# Reading a Nanobody Interface, One Mutation at a Time

The surface to watch is a patch of strands and adjoining loops on a DUF1918 domain-containing protein from Micrococcaceae. It mixes greasy side chains, small polar ones and charges of both signs. Our binder is a nanobody. Structures and outcomes alike are computed here, and nothing has been measured.

Target sequence: MPVDKNTVVHSCHELTAGDEIVARSMGSLVHRGRVAERVPDHGLFWIMDELSGGRRLLDMSDLEIVRVPSAAIPANTNTEQTAD

Starting nanobody: QVQLQESGGGLVQAGGSLRLSCAASRSLSAFSAMNWYRQPPGMQRELVATITRGGNTYYADSVKGRFTISRDRARNTVYLQMNSLKPEDTGVYYCNAELYDLLLGLVIDYWGQGTQVTVSS

Backbone model:
Amino acid sequence: MPVDKNTVVHSCHELTAGDEIVARSMGSLVHRGRVAERVPDHGLFWIMDELSGGRRLLDMSDLEIVRVPSAAIPANTNTEQTAD
Amino acid sequence: QVQLQESGGGLVQAGGSLRLSCAASRSLSAFSAMNWYRQPPGMQRELVATITRGGNTYYADSVKGRFTISRDRARNTVYLQMNSLKPEDTGVYYCNAELYDLLLGLVIDYWGQGTQVTVSS
Repeated sequence: MPVDKNTVVHSCHELTAGDEIVARSMGSLVHRGRVAERVPDHGLFWIMDELSGGRRLLDMSDLEIVRVPSAAIPANTNTEQTAD
Repeated sequence: QVQLQESGGGLVQAGGSLRLSCAASRSLSAFSAMNWYRQPPGMQRELVATITRGGNTYYADSVKGRFTISRDRARNTVYLQMNSLKPEDTGVYYCNAELYDLLLGLVIDYWGQGTQVTVSS
């Protein structure tokens, strides 16, 4: 399997600022964004939510969080190609 | 399609207390989170407190230990108990509900009209 696979996240300890994530509720995508910071308590963390355009506080106990490959971050003009 | 109505604002002296209410037009279980925001005079709206569907709470540092968010599911109402009020707590307080729109794959925010809180020295 290729590197940079989607990874289900089970704990805030698995998240690092800058990680790209998608969040699902009942199988449906409801958030996409970049981890900004963790809150010290209870599995809460902030993202910069790309769908809503602002900061949003997520609760891991209510969502399935999946880390997605960083190839979706074209910071340079020479982004790594993932298969296209 | 979701209506939120705030109440309980008013004028209060520093050190006083107020309890804000936000009545929702549908079950609170439909919302992924309920929030209180405030907009101080001439400033941007800022998050004050959150209660998530799972019951987890978050507070801005400026209000921790003084404000408590809670909910009454039977009345579809969220509360903000504000104690030890300071002049800097003055502003319009807005209730906000987050609803997952599974068809569009996004979160929709619903807002109340706001209730004024004025804390005099």

Both chains are numbered sequentially, so the nanobody numbers follow no antibody scheme.

In the starting model, the binder's CDR2 covers one side of the patch. Its Thr50 packs on target Leu57, and Tyr58 on Val39, Trp46 and Leu57. Thr52 and Asn56 hydrogen-bond to Asp59, while Arg53 forms a salt bridge with Asp62. From CDR3, Glu98 and Asp109 both pair with target Arg56, Tyr100 packs on Ser25, Val30, His31 and Leu63, and Leu102 rests on Ser28. Framework Leu47 adds packing on Trp46.

Each step mutates the reference, meaning the best design so far.

## 1. Ser32Thr

The first mutation is Ser32Thr, in the binder's CDR1. It underperforms the reference in silico by a wide margin, so the reference stays. Ser32 makes only slight contact with target Asp62, and the threonine model gives no reliable placement. The change is one of modest size, and the contacts do not explain so large a drop.

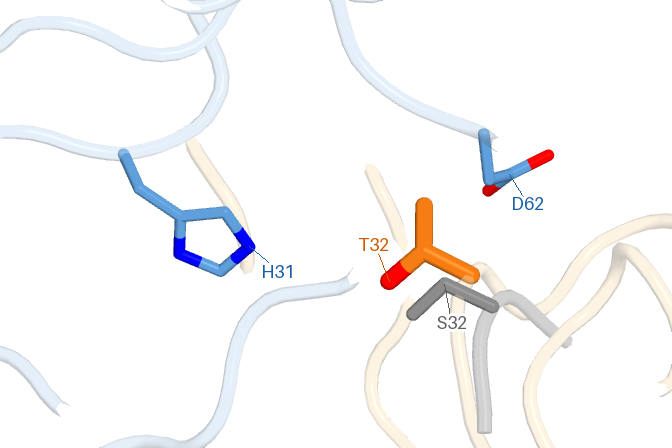
Close-up of Ser32Thr, with the old side chain gray, the new one orange, and target residues His31 and Asp62 blue. The close-ups each come from a single predicted structure, whose polar contacts are dashed; the text follows the consensus of the predictions, so the two can differ.

## 2. Tyr58Trp/Tyr100Phe/Leu102Pro

This step combines Tyr58Trp in CDR2 with Tyr100Phe and Leu102Pro in CDR3. In silico, the trio plainly underperforms, and the reference is kept. The old residues pack on Val39, Trp46 and Leu57 (Tyr58), on Ser25, Val30, His31 and Leu63 (Tyr100), and on Ser28 (Leu102). The new complex is not modelled with confidence. Proline's rigidity may disturb the loop, but the step cannot separate the three.

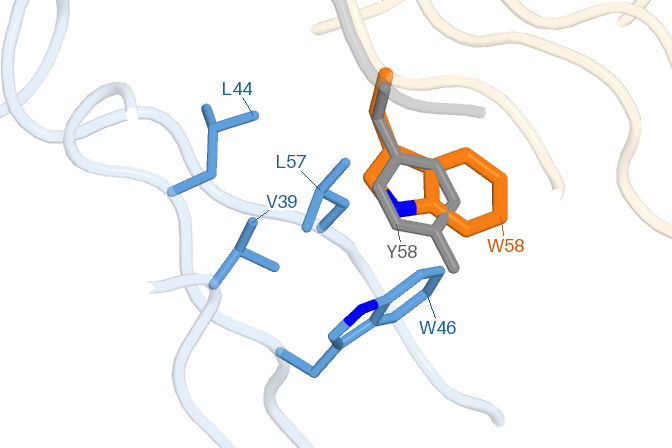
Close-up of Tyr58Trp beside target residues Val39, Leu44, Trp46 and Leu57.

## 3. Glu98Asp/Leu102Tyr

Two CDR3 mutations come next, Glu98Asp and Leu102Tyr. The pair underperforms the reference in silico, clearly though not drastically, and is dropped. Glu98 has a salt bridge with target Arg56, and Leu102 packs on Ser28. Aspartate keeps the charge on a shorter side chain, while tyrosine brings more bulk. Either could be at fault, and without a dependable pose the cause stays open.

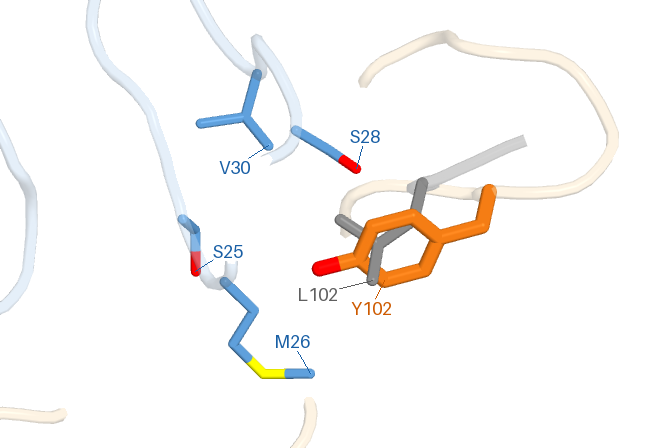
Close-up of Leu102Tyr beside target residues Ser25, Met26, Ser28 and Val30.

## 4. Leu106Arg

Here a greasy CDR3 residue becomes a charged one: Leu106Arg. The variant outperforms the reference in silico and becomes the new reference, so Arg106 is carried forward. Before and after, residue 106 only grazes target Leu29 and Val30. The contacts therefore do not account for the gain. One possibility is that arginine suits a position still largely open to water.

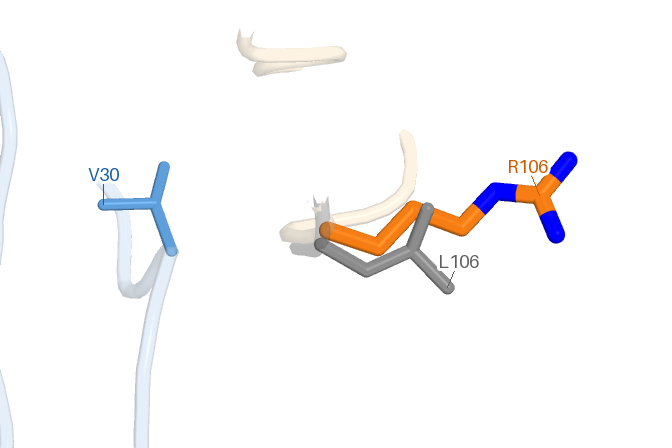
Close-up of Leu106Arg beside target residue Val30.

## 5. Ser32Gln/Tyr100Glu/Asp109Phe

Ser32Gln in CDR1 joins Tyr100Glu and Asp109Phe in CDR3. Together they underperform by a wide margin in silico, and the reference holds. In that reference, Tyr100 packs on Ser25, Val30, His31 and Leu63 and hydrogen-bonds to His31, Asp109 pairs with Arg56, and Ser32 lies lightly against Asp62. The variant has no trustworthy pose. Phenylalanine cannot replace Asp109's charge opposite Arg56, a likely part of the loss.

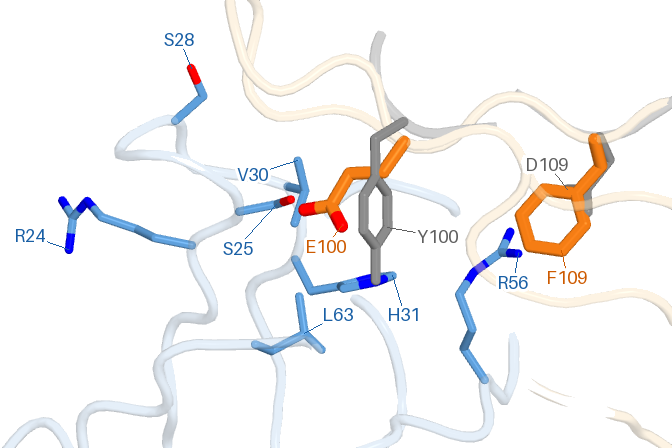
Tyr100Glu and Asp109Phe, with the variant laid onto the earlier design's pose, near target residues Arg24, Ser25, Ser28, Val30, His31, Arg56 and Leu63.

## 6. Glu98Lys/Tyr100Leu

The CDR3 mutations Glu98Lys and Tyr100Leu are made together. Measured against the reference in silico, this double mutant falls far short and is set aside. Glu98 held a salt bridge with target Arg56, and Tyr100 both packed around His31 and hydrogen-bonded to it. No confident arrangement replaces these contacts. Lysine would set positive charge against positive charge, probably a poor match, though leucine's share is unknown.

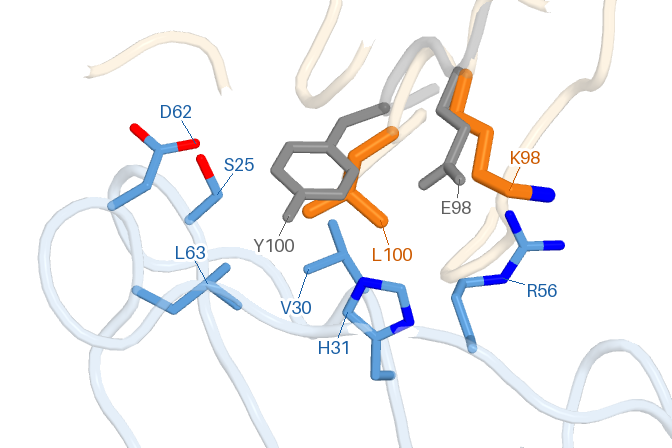
Tyr100Leu and Glu98Lys, with the variant laid onto the earlier design's pose, near target residues Ser25, Val30, His31, Arg56, Asp62 and Leu63.

## 7. Tyr100Phe

Now Tyr100Phe is tried alone in CDR3. It underperforms in silico, and heavily, leaving the reference unchanged. Tyr100 packs on Ser25, Val30, His31 and Leu63 and hydrogen-bonds to His31; the phenylalanine version yields no reliable pose. Phenylalanine keeps the aromatic ring but lacks the hydroxyl, so the lost polar contact with His31 is a reasonable suspect in this binding pose.

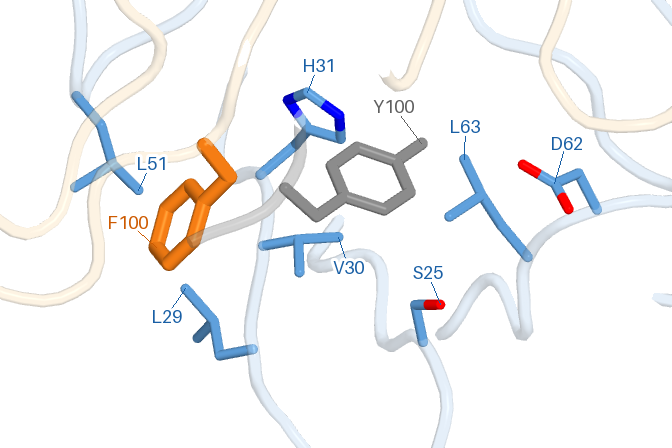
Close-up of Tyr100Phe beside target residues Ser25, Leu29, Val30, His31, Leu51, Asp62 and Leu63.

## 8. Tyr100Phe/Gly105Tyr/Arg106Lys

Tyr100Phe returns, now with Gly105Tyr and Arg106Lys, all in CDR3. The combination is far behind the reference in silico and is not kept. Gly105 only skims target Leu29, Val30 and Leu51, and Arg106 skims Leu29 and Val30, whereas Tyr100 is well engaged. The pose is again unreliable. Loss of the tyrosine hydroxyl may contribute, as it may when Tyr100Phe stands alone; the other two effects cannot be isolated.

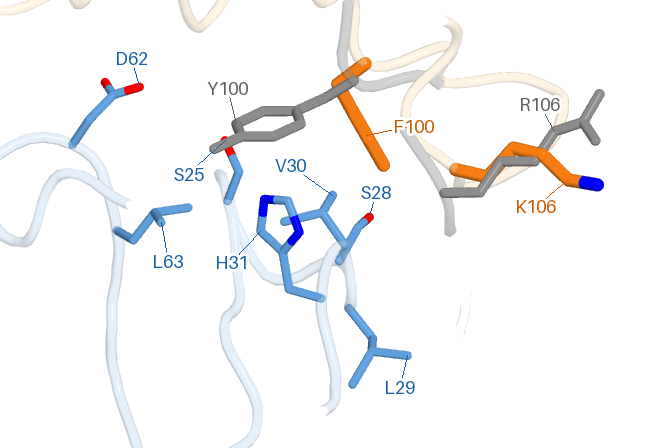
Tyr100Phe and Arg106Lys, with the variant laid onto the earlier design's pose, near target residues Ser25, Ser28, Leu29, Val30, His31, Asp62 and Leu63.

## 9. Leu102Arg

Leu102Arg puts a long, charged side chain in the middle of CDR3. In silico it underperforms by a wide margin, and the reference remains. Leu102 packs on target Ser25, Met26 and Ser28, and its backbone hydrogen-bonds to Ser28. With arginine, the model no longer places the binder confidently. A charge is probably a poor substitute for leucine's greasy packing.

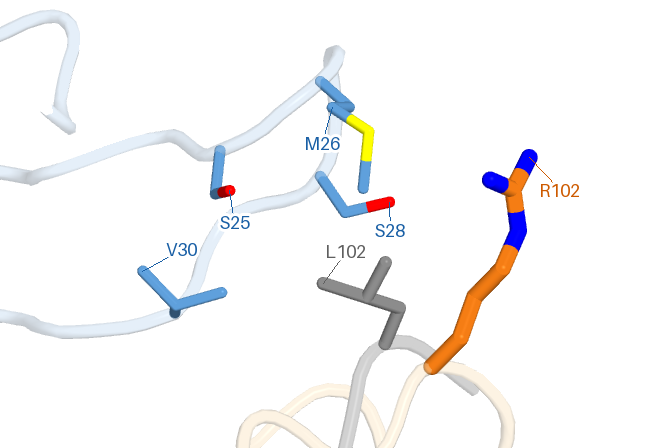
Close-up of Leu102Arg beside target residues Ser25, Met26, Ser28 and Val30.

## 10. Leu102Ala

The same CDR3 position is now trimmed: Leu102Ala. This variant also trails the reference by a large margin in silico and is discarded. The reference leucine has the contacts just described, to Ser25, Met26 and Ser28. Alanine is uncharged but much smaller, so lost packing is the likely problem. Its predicted pose is too uncertain to show what remains.

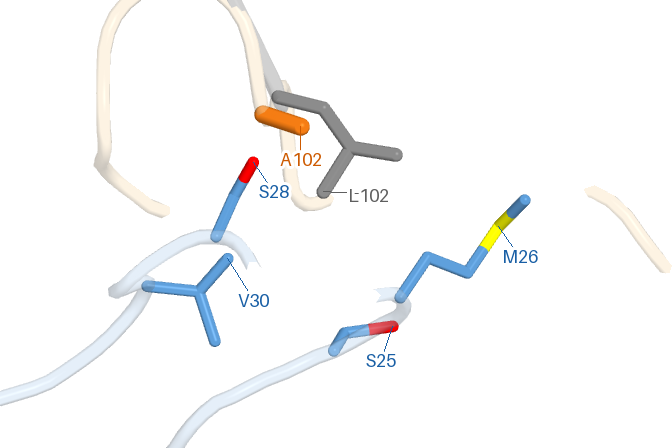
Close-up of Leu102Ala beside target residues Ser25, Met26, Ser28 and Val30.

## 11. Ser32Leu/Gly54Ala

Ser32Leu in CDR1 is paired with Gly54Ala in CDR2. The pair outperforms the reference in silico, and both mutations are carried forward. Leu32 now packs on target Val30, and Ala54 on Asp62, where the old residues made only slight contacts. The pose shifts too: Arg53 gains a hydrogen bond to Ser25 and Asn56 one to Ser61, while Tyr100 moves onto Ser28 and gives up its packing on Ser25 and His31. Added greasy contact may help, but the two mutations share the credit.

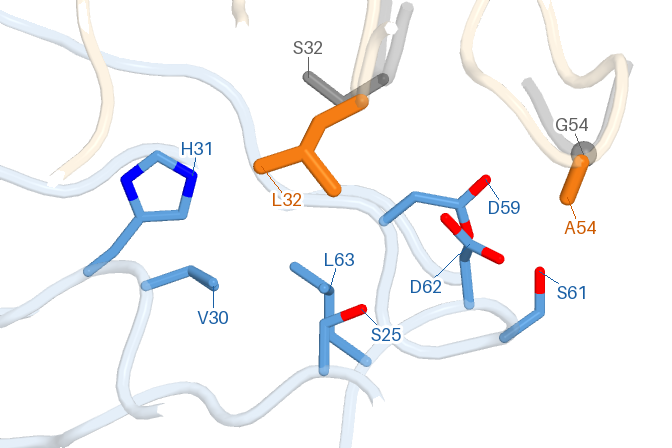
Close-up of Ser32Leu and Gly54Ala beside target residues Ser25, Val30, His31, Asp59, Ser61, Asp62 and Leu63.

## 12. Thr52Tyr

In CDR2, Thr52Tyr swaps a small polar residue for a large aromatic one. It underperforms the reference in silico by a wide margin and goes no further. Thr52 packs on target Asp59 and hydrogen-bonds to it. Tyrosine also has a hydroxyl, but its bulk probably does not fit here, and no confident pose emerges.

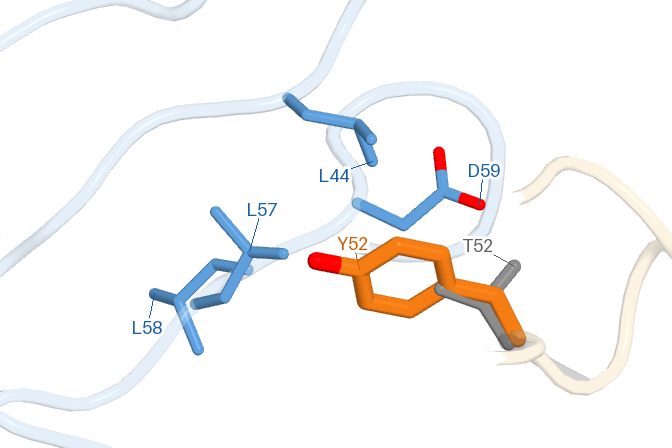
Thr52Tyr, with the variant laid onto the earlier design's pose, near target residues Leu44, Leu57, Leu58 and Asp59.

## 13. Tyr58Arg

Tyr58Arg replaces an aromatic CDR2 residue with a charged one. The result is far worse than the reference in silico, so Tyr58 stays. The tyrosine packs on target Val39, Trp46 and Leu57; the arginine still reaches Val39 and Leu57 but loses Trp46. Exchanging an aromatic ring for a charge in this greasy pocket likely costs predicted affinity.

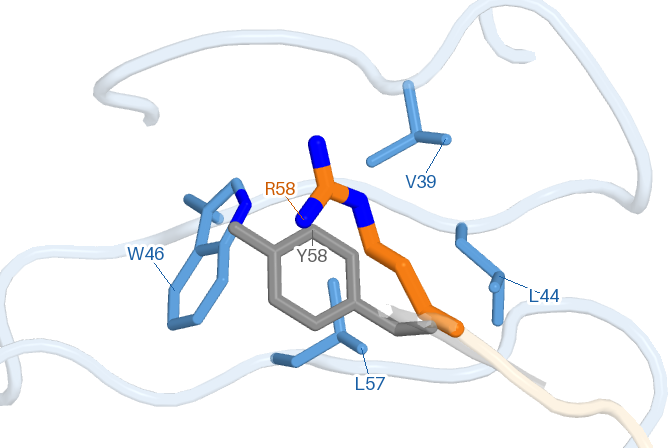
Close-up of Tyr58Arg beside target residues Val39, Leu44, Trp46 and Leu57.

## 14. Glu98Arg/Arg106Gln

Glu98Arg and Arg106Gln both fall in CDR3. Their combination underperforms heavily in silico, and the reference is retained. Glu98 pairs with target Arg56, while Arg106 lightly touches Leu51. The new pose is not dependable. Arginine facing Arg56 brings like charges together, a plausible cause, though glutamine's part cannot be separated.

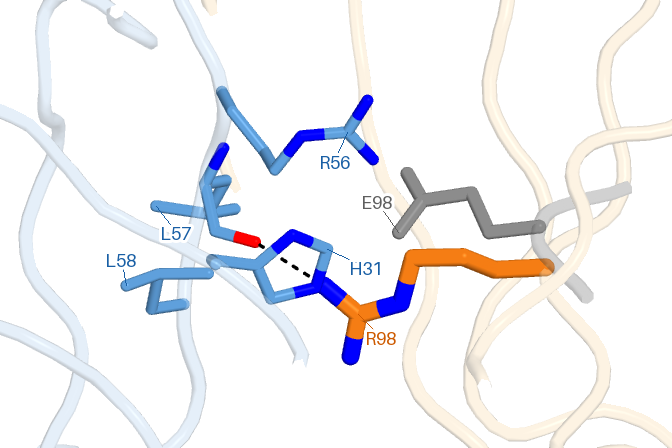
Close-up of Glu98Arg beside target residues His31, Arg56, Leu57 and Leu58.

## 15. Glu98Asp/Tyr100Ser

Glu98Asp appears again, this time with Tyr100Ser, both in CDR3. The pair clearly underperforms in silico, and neither mutation is kept. Asp98 preserves the modelled salt bridge with target Arg56. Tyr100, however, packs on Ser28 and Val30, and Ser100 has only a faint contact with Val30. That lost packing is the more visible deficit, though the step does not isolate it.

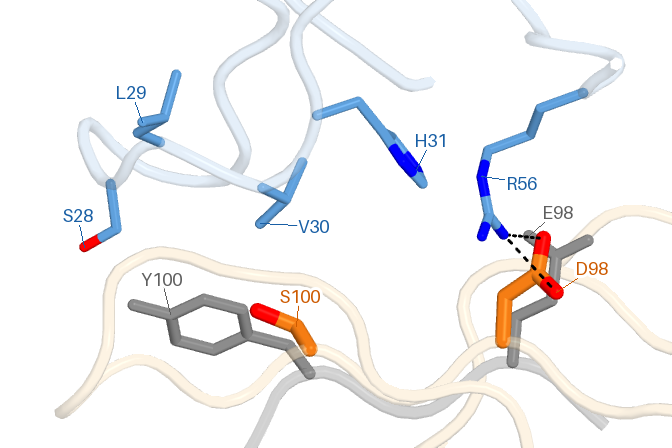
Close-up of Tyr100Ser and Glu98Asp beside target residues Ser28, Leu29, Val30, His31 and Arg56.

## 16. Thr50Trp

Thr50Trp places a very large side chain in CDR2. Against the reference it underperforms in silico by a wide margin and is rejected. Thr50 packs on target Leu57; Trp50 packs instead on Ala36, Trp46 and Arg55, in a different overall pose. The bulk of tryptophan probably prevents the original docking.

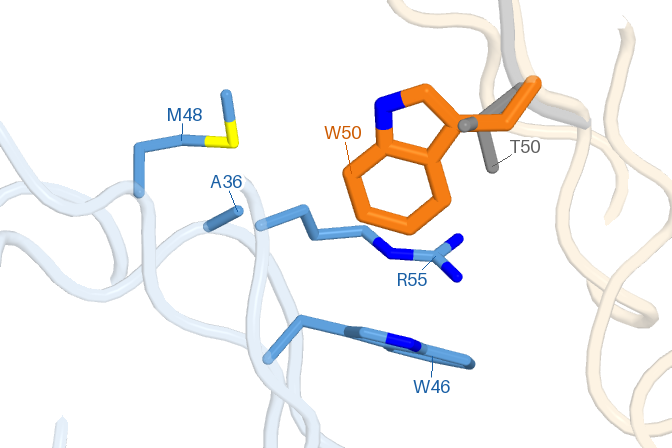
Thr50Trp, with the old binder laid onto the new pose, near target residues Ala36, Trp46, Met48 and Arg55.

## 17. Thr52Ser/Arg53Lys/Asp109Glu

Three conservative mutations are combined: Thr52Ser and Arg53Lys in CDR2, and Asp109Glu in CDR3. Even so, the variant lands far below the reference in silico and is dropped. Ser52 keeps its hydrogen bond to target Asp59 and adds one to Asp62, and Glu109 still pairs with Arg56. Lys53 packs on Asp62 and hydrogen-bonds to it through its backbone, but lacks Arg53's salt bridge with Asp62 and hydrogen bond to Ser25. Those losses may matter most, although the mutations are not tested separately.

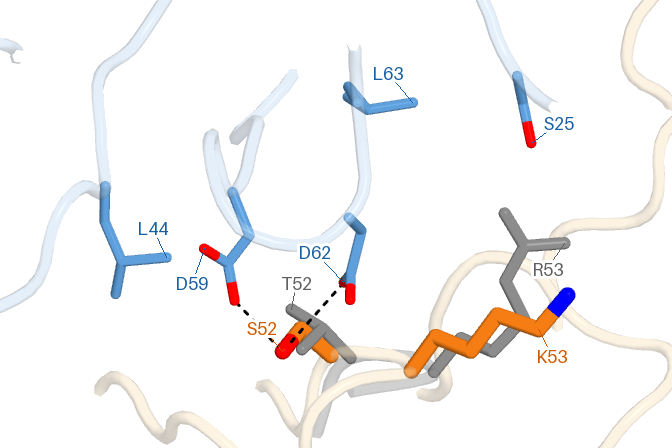
Close-up of Thr52Ser and Arg53Lys beside target residues Ser25, Leu44, Asp59, Asp62 and Leu63.

## 18. Tyr58Trp/Tyr100Phe/Asp101Ser

Tyr58Trp in CDR2 is combined with Tyr100Phe and Asp101Ser in CDR3. The trio outperforms the reference in silico, and all three mutations are carried forward. Trp58 keeps the packing on target Val39, Trp46 and Leu57. Phe100 holds Ser28 and Val30 and adds Leu29, while binder Val107 gains packing on Arg56. Residue 101 has no steady target contact before or after. In this shifted pose Tyr100 no longer bonds to His31, which may be why losing its hydroxyl is now tolerated. The credit remains shared.

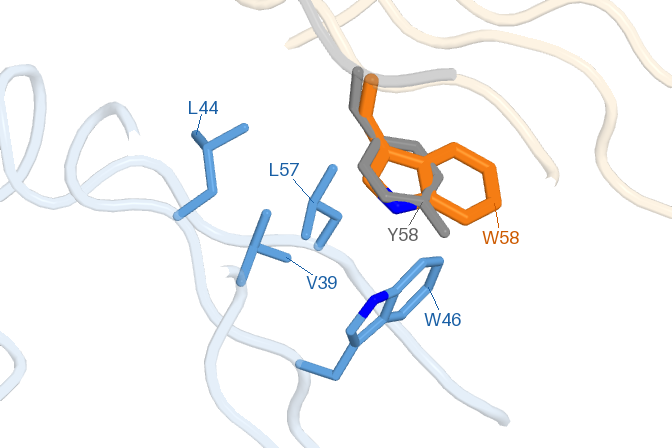
Close-up of Tyr58Trp beside target residues Val39, Leu44, Trp46 and Leu57.

## The final design

The best design overall is the one from step 18. It carries Ser32Leu, Gly54Ala, Tyr58Trp, Tyr100Phe, Asp101Ser and Leu106Arg, and far outperforms the starting nanobody in silico.

Final nanobody: QVQLQESGGGLVQAGGSLRLSCAASRSLSAFLAMNWYRQPPGMQRELVATITRAGNTWYADSVKGRFTISRDRARNTVYLQMNSLKPEDTGVYYCNAELFSLLLGRVIDYWGQGTQVTVSS

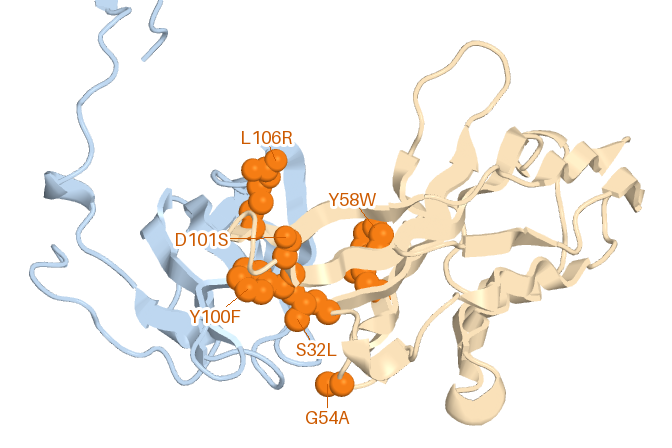
The whole final complex, with the target pale blue, the binder pale orange and the side chains that differ from the start shown as orange spheres.

## What this target wants from a binder

The predictions favor a negative charge at binder positions 98 and 109, facing target Arg56. Glutamate at 98 and aspartate at 109 are the safest choices; positive residues at 98 appear only in failing combinations. Position 58 wants an aromatic ring against Val39, Trp46 and Leu57, and arginine there fares badly on its own.

In CDR2, small residues suit positions 50 and 52, where single large aromatics fail. Arg53 is worth keeping for its contacts with Asp62 and Ser25, and Asn56 for its hydrogen bonds to Asp59 and Ser61. Leucine at 32 and alanine at 54 are favored as a pair.

Position 100 depends on the pose: tyrosine while it bonds to His31, phenylalanine once the binder has shifted onto Ser28, Leu29 and Val30. Leucine at 102 is the prudent choice, since both arginine and alanine fail alone, though those tests precede the shift and Leu102 makes no listed contact in the final model. Arginine at 106 is favored for reasons the contacts leave unclear.